The target is a bacterial protein, the HicB-like antitoxin of toxin-antitoxin system domain-containing protein.

Target sequence: MTHYIAIIEEAGPEFAVGVWFPDLPGCVSAGDDVDEALRNAPEALALYLEEVEQEGKPLPKPRTLTELKADPEAAEDIRNYIVALIEYPARAHAAE

Starting minibinder, 94 residues: GSELAILRYRFNPSDHPREYRRVQALFEEAGGTLEVIKEEDGVFVFKITLPLDPKYQELAEEAVKAFFKAVGFPLGRPLERVLEGFREAVAAAQ

The predicted pose of the binder on its target:
């Protein structure tokens, strides 16, 4: 199993809850609350990565929480927002 | 090349057809696209592509901001992260 760290922001009642991935800047999901935003995140992740693969590009490296904490910008987001692990079914890393 | 964004959310384009078409046109003017690639049970998946071309960068960022505003997505950190990623991708392509 491969996972990507996601950051969740509740911006207030006038806005959707947003989910973004530090390692996947263009991959986002949303919901009317945290539960819905998190339910939407796995498919957003899967579709984003499928498009990357269809373009012939390597999947971005999923940094661990420890690695992200060493990045000052990601570390600030981790301190300020809800963090989740979103699973993407692993492909064999040693496979061609 | 191009830069990719994917959003999954319950925003239905048919509820705001004029605004949605206007936002699509902004992406087209920037050399990119905004399209729905999946719809299931009232949840939509939007795919955005943008050229990695500094000539269009300002227009592309305006289009992304307009889209986030139209869907009611937070204009804070999630938007900033998407725009930062795009700017970095444009710079790297030079």

All structures and binding effects described here are computed predictions, and none has been measured.

## Mutant 1: position 10

The change is R to Q at position 10, in a binder loop, where the arginine lies against target E36 and forms a salt bridge with it. The predicted effect is negative. Glutamine still reaches the target, hydrogen bonding to E36 and N40, but these neutral bonds apparently do not make up for the lost charge pair.

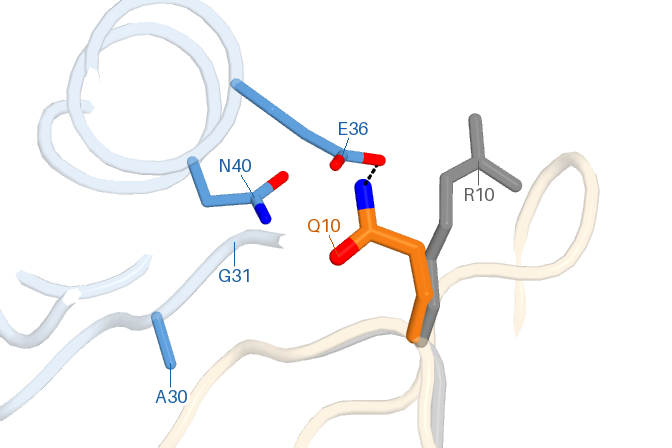
R to Q at position 10, with the old side chain in gray, the new one in orange and target residues, including E36 and N40, in blue. Here and below, any dashes link polar atoms that lie close in one sampled model; the description keeps to bonds found in a majority of the models.

## Mutant 2: position 47

On the binder's third strand, K to Y at position 47 replaces a lysine that is salt-bridged to target E51. This has a large negative predicted effect. Tyrosine rests against the same glutamate but cannot complement its charge, which suggests that contact alone is not enough here.

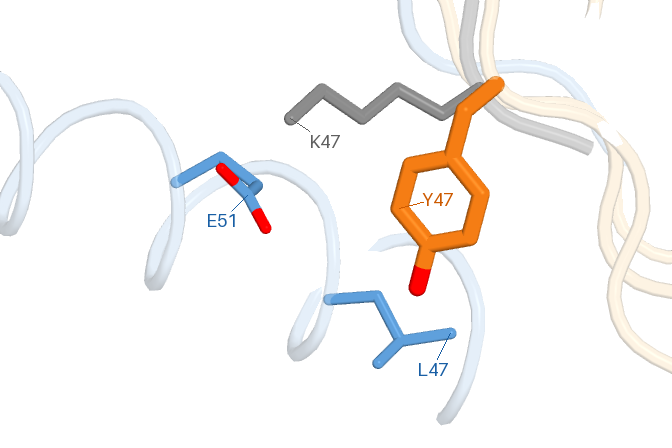
K to Y at position 47, beside target L47 and E51.

## Mutant 3: position 85

G to W at position 85 alters a glycine in the binder's third helix that only grazes target P25. The predicted effect is negative, although the tryptophan settles against target P25 and G26. The added contact does not explain the result; the bulky ring may simply be hard to accommodate.

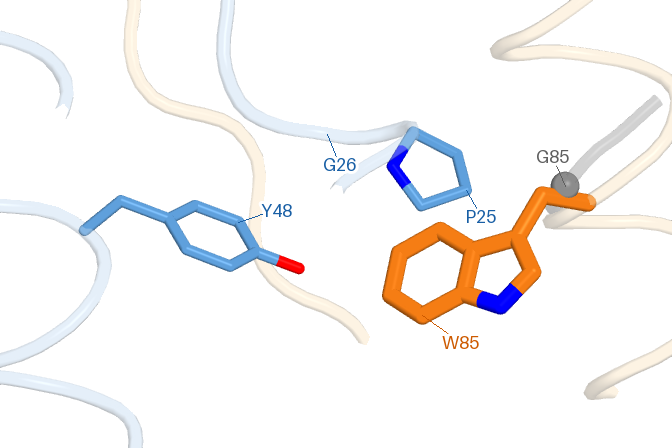
G to W at position 85, with target P25, G26 and Y48.

## Mutant 4: position 8

Next is R to H at position 8, on the binder's first strand. The arginine's backbone hydrogen bonds to that of target V28 and A30, while its side chain hydrogen bonds to target N40 and forms a salt bridge with target E43. The predicted effect comes out negative. Histidine keeps only a faint contact with target A30. Both the side-chain interactions and the strand pairing at this position disappear, so either loss could be responsible.

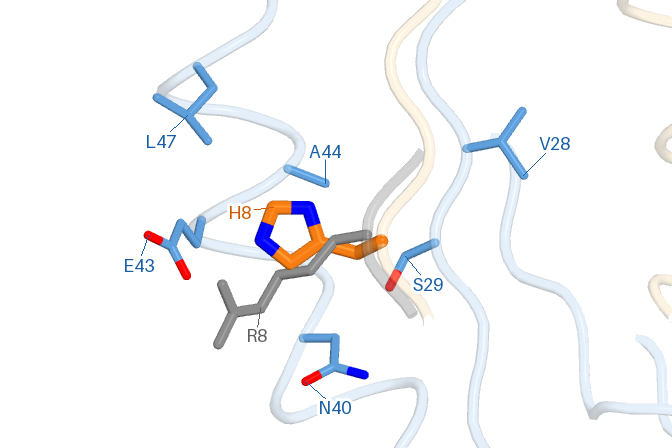
R to H at position 8, among target V28, S29, N40, E43 and A44.

## Mutant 5: position 81

R to N at position 81 shortens a residue in the binder's third helix that leans on target W20 and pairs with the charge of target E73. In the prediction, the effect is neutral. Asparagine touches target W20 and P25 and hydrogen bonds to the backbone of target F21, plausibly offsetting the missing salt bridge. The starting design remains the parent sequence.

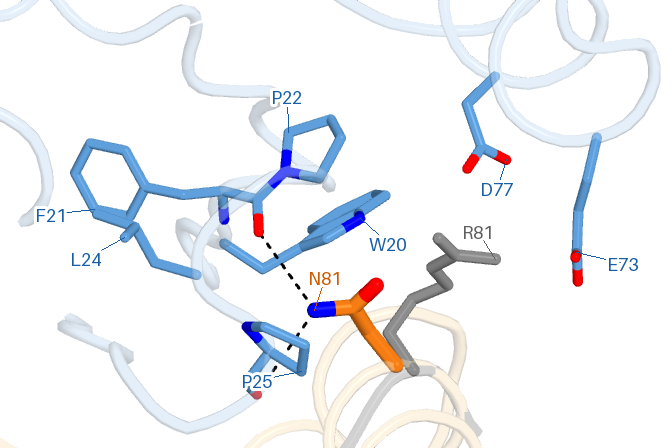
R to N at position 81, near target W20, F21, P25 and E73.

## Mutant 6: position 3

E to F at position 3 replaces a glutamate on the binder's first strand that has no lasting contact with the target. Here the predicted effect is positive. Phenylalanine lies against target P25, and an aromatic face suits the nonpolar ring of proline. Removing a negative charge near an acidic target may also help. Elsewhere, binder R8 gains contact with target A44 and a hydrogen bond to the backbone of target N40, while binder P74 shifts from target A16 to F15. The change joins the parent sequence.

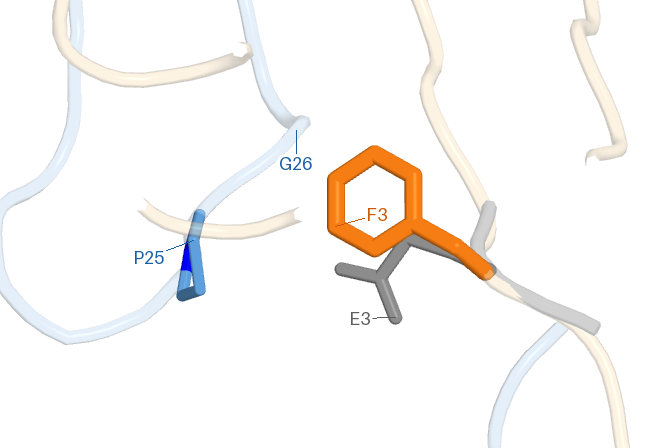
E to F at position 3, next to target P25 and G26.

## Mutant 7: position 43

With V to Y at position 43, a large ring replaces a valine on the binder's third strand that just brushes target N40. The predicted effect relative to the new parent sequence is negative. Tyrosine contacts target E36 and N40 and hydrogen bonds to the former, while binder R8 loses its newly gained contacts with target N40 and A44. Crowding of this patch is one possible cause.

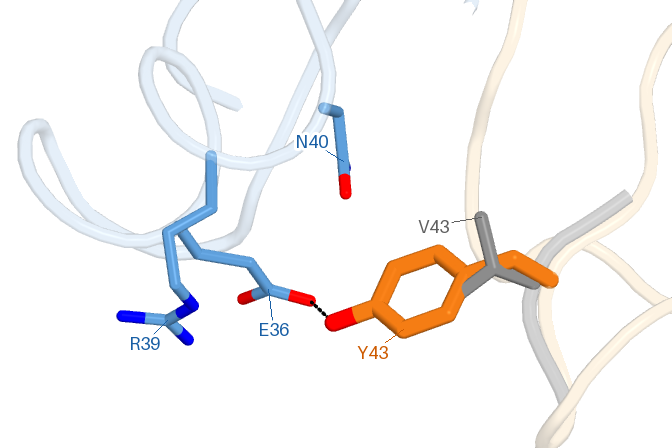
V to Y at position 43, facing target E36, R39 and N40.

## Mutant 8: position 5

A to L at position 5 enlarges a residue on the binder's first strand that sits against target G26. The change is predicted to have essentially no effect and is not kept. Leucine touches the same glycine, so its extra bulk seems to find nothing new to cover. Binder R81 trades a hydrogen bond to the backbone of target P22 for salt bridges with target E73 and D77, without net benefit.

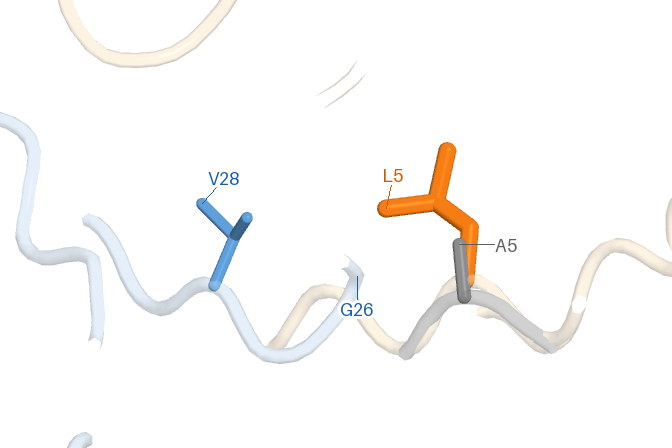
A to L at position 5, with target G26 and V28.

## Mutant 9: position 8

R to A at position 8 removes a side chain that runs along target N40, E43 and A44, from a residue whose backbone pairs with target V28 and A30. The predicted effect is neutral, and the parent sequence stands. Unlike histidine, alanine preserves the backbone hydrogen bonds, suggesting that strand pairing matters more here than the arginine side chain. Neighbors may also compensate: binder I37 and K38 now meet target L47, and binder V43 meets target N40.

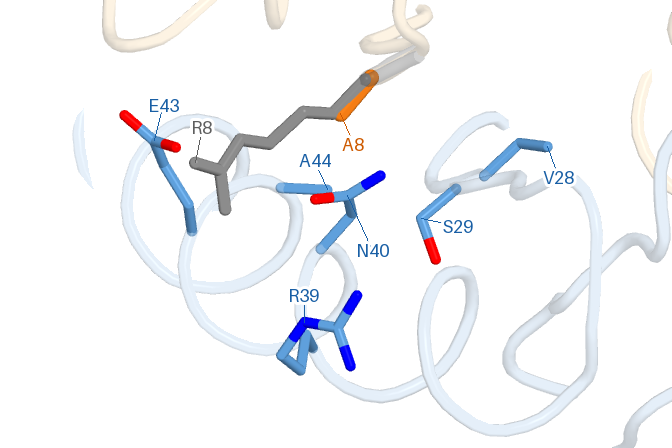
R to A at position 8, with target V28, N40, E43 and A44.

## Mutant 10: position 78

In the binder's third helix, P to V at position 78 replaces a proline nestled against target E9, G18 and W20. The computed effect is neutral, so proline stays. Valine contacts target G18, W20 and V28, and its backbone hydrogen bonds to target E9, presumably through the amide hydrogen that proline lacks. That gain may be balanced by the loss of proline's rigidity.

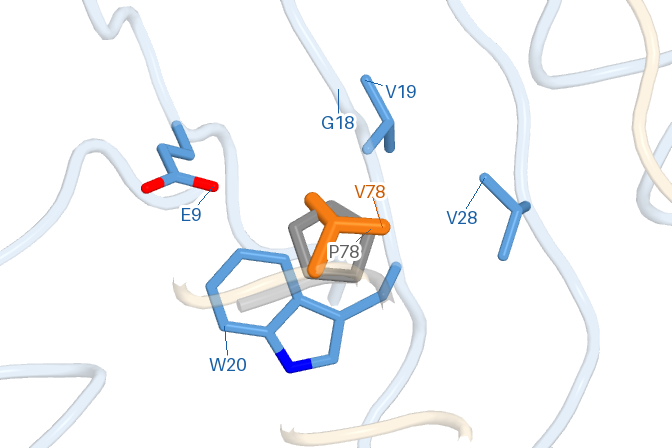
P to V at position 78, among target E9, G18, W20 and V28.

## Mutant 11: position 6

I to L at position 6 moves a side-chain branch on the binder's first strand. The isoleucine pairs its backbone with target G26 and V28 and fits against target A44 and Y48. A negative effect is predicted. Leucine retains the pairing and the contact with target Y48, but touches target L47 in place of A44. Isoleucine's shape probably fits this patch better, and its beta branching also favors a strand.

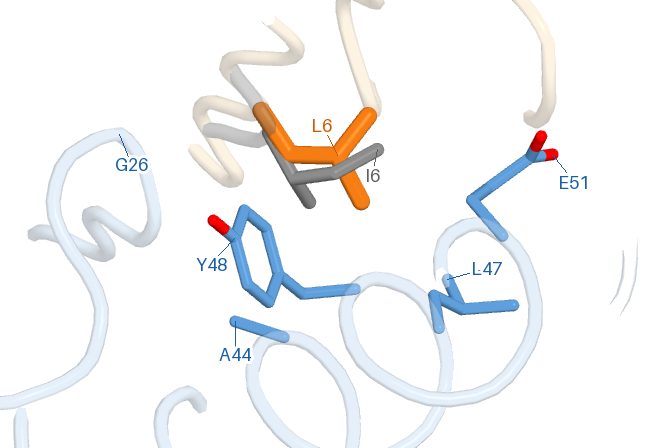
I to L at position 6, beside target G26, A44, L47 and Y48.

## Mutant 12: position 47

K to Y at position 47 is now made in the parent sequence carrying F3, where the lysine still forms its salt bridge with target E51. The predicted effect is again strongly negative. Tyrosine keeps the contact without the charge, and seeing this in both backgrounds strengthens the inference that the salt bridge matters.

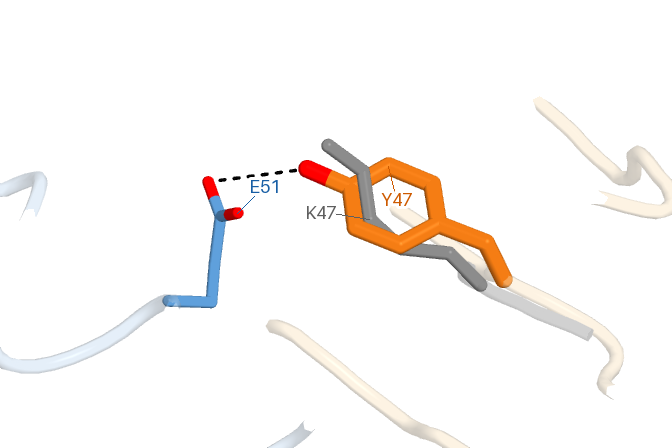
K to Y at position 47, opposite target E51.

## Mutant 13: position 73

F to L at position 73 falls in a binder loop. The phenylalanine contacts target G18, V28, S29 and A30 in the starting model, but in the current parent sequence it only skims target A16. The change has a positive predicted effect. Leucine sits against target A16 and A30, and binder L7 regains contact with target S29. The smaller, more flexible side chain probably seats more easily on this surface. L73 is carried forward in the binder along with F3.

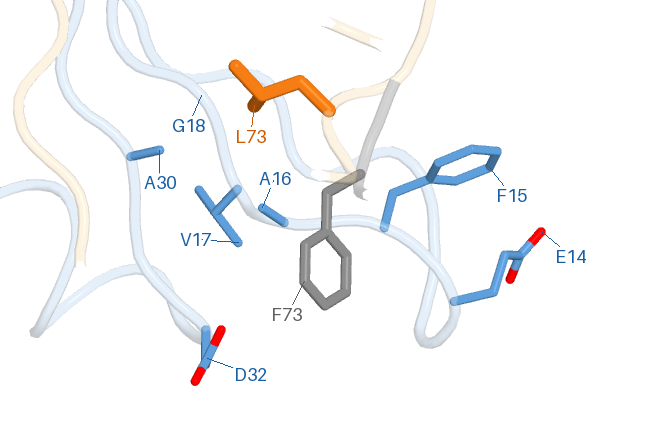
F to L at position 73, near target F15, A16, G18 and A30.

## Mutant 14: position 8

R to A at position 8 returns in the updated parent sequence, where the arginine hydrogen bonds to target N40, forms a salt bridge with target E43 and touches target A44. Predicted binding is about unchanged, and arginine is retained. Alanine keeps the backbone pairing with target V28 and A30 and still reaches target A44. This salt bridge looks dispensable as long as the strands stay paired.

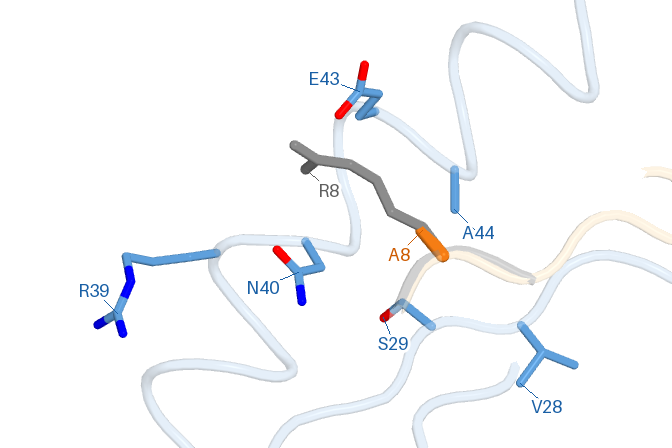
R to A at position 8, shown against target V28, N40, E43 and A44.

## Mutant 15: position 81

R to V at position 81 replaces an arginine that now lies across target W20, P22 and P25 and hydrogen bonds to the backbone of that P22. The predicted effect is negative. Valine still touches target W20 and P25 but loses P22. Since asparagine is tolerated in the starting background and also bonds to the target backbone, this site probably favors a side chain that can donate a hydrogen bond. Valine is also a poor helix former.

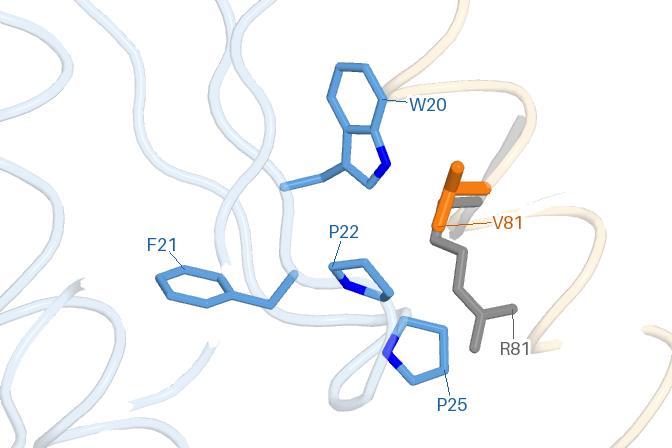
R to V at position 81, with target W20, F21, P22 and P25.

## Mutant 16: position 47

K to R at position 47 exchanges the lysine paired with target E51 for a longer basic residue. The modelled effect is neutral, leaving lysine in place. Arginine keeps the salt bridge while losing the close packing, the reverse of tyrosine. Together, these mutants point to positive charge as the important feature.

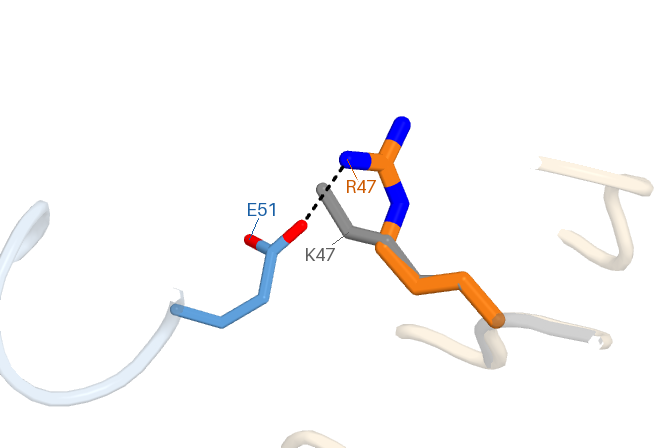
K to R at position 47, facing target E51.

## Mutant 17: position 78

P to A at position 78 trims the proline that contacts target E9, G18 and W20. No appreciable effect is predicted, and the change is not kept. Alanine stays against target W20 and, like valine, makes a backbone hydrogen bond to target E9, which may compensate for its smaller contact surface.

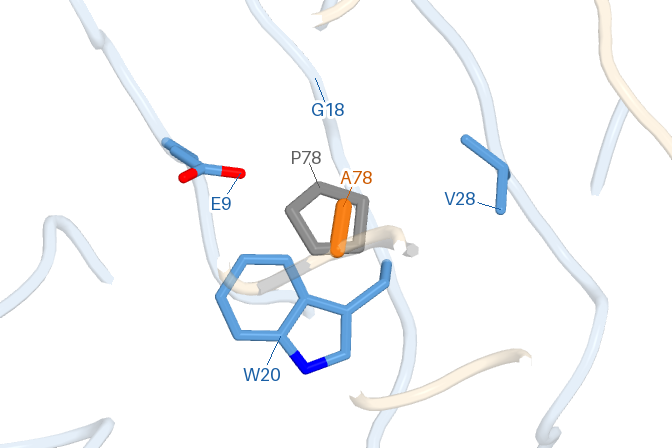
P to A at position 78, near target E9, G18, W20 and V28.

## The best design and what the predictions favor

The best design combines E to F at position 3 with F to L at position 73. Relative to the start, the predicted effect is strongly positive, and the interface is modelled with confidence.

Final sequence: GSFLAILRYRFNPSDHPREYRRVQALFEEAGGTLEVIKEEDGVFVFKITLPLDPKYQELAEEAVKAFFKAVGLPLGRPLERVLEGFREAVAAAQ

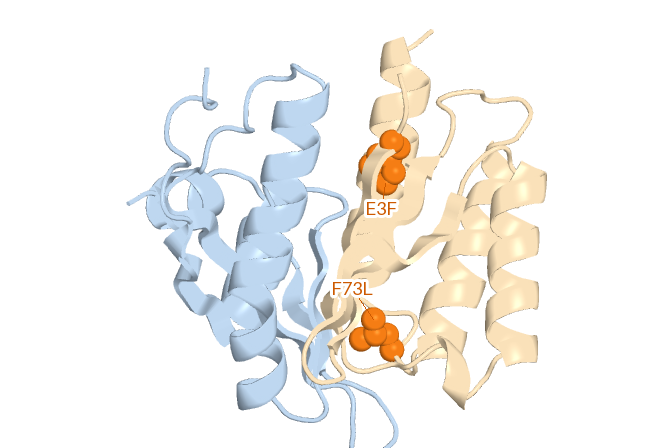
The whole final complex, with the target in pale blue, the binder in pale orange and the side chains that differ from the start as orange spheres.

The predictions favor a binder strand that pairs with the backbone of target G26, V28 and A30 through binder positions 6 and 8. Position 6 prefers isoleucine to leucine against target A44 and Y48. Position 8 accepts arginine or alanine, both of which preserve the pairing. Around this strand, well-fitted nonpolar groups are favored: phenylalanine at position 3 against target P25, and leucine at position 73 against target A16 and A30.

The target's acidic helical face calls for positive charge, above all lysine or arginine at binder position 47 for target E51, and also arginine at position 10 for target E36. Near target W20, binder position 81 does best with a hydrogen bond donor such as arginine or asparagine, while position 78 tolerates proline, valine or alanine.

The predictions argue against removing the charge at binder position 47 or 10, and against histidine at 8 or valine at 81. They also disfavor tyrosine at 43 and tryptophan at 85, both of which touch more of the target yet weaken predicted binding.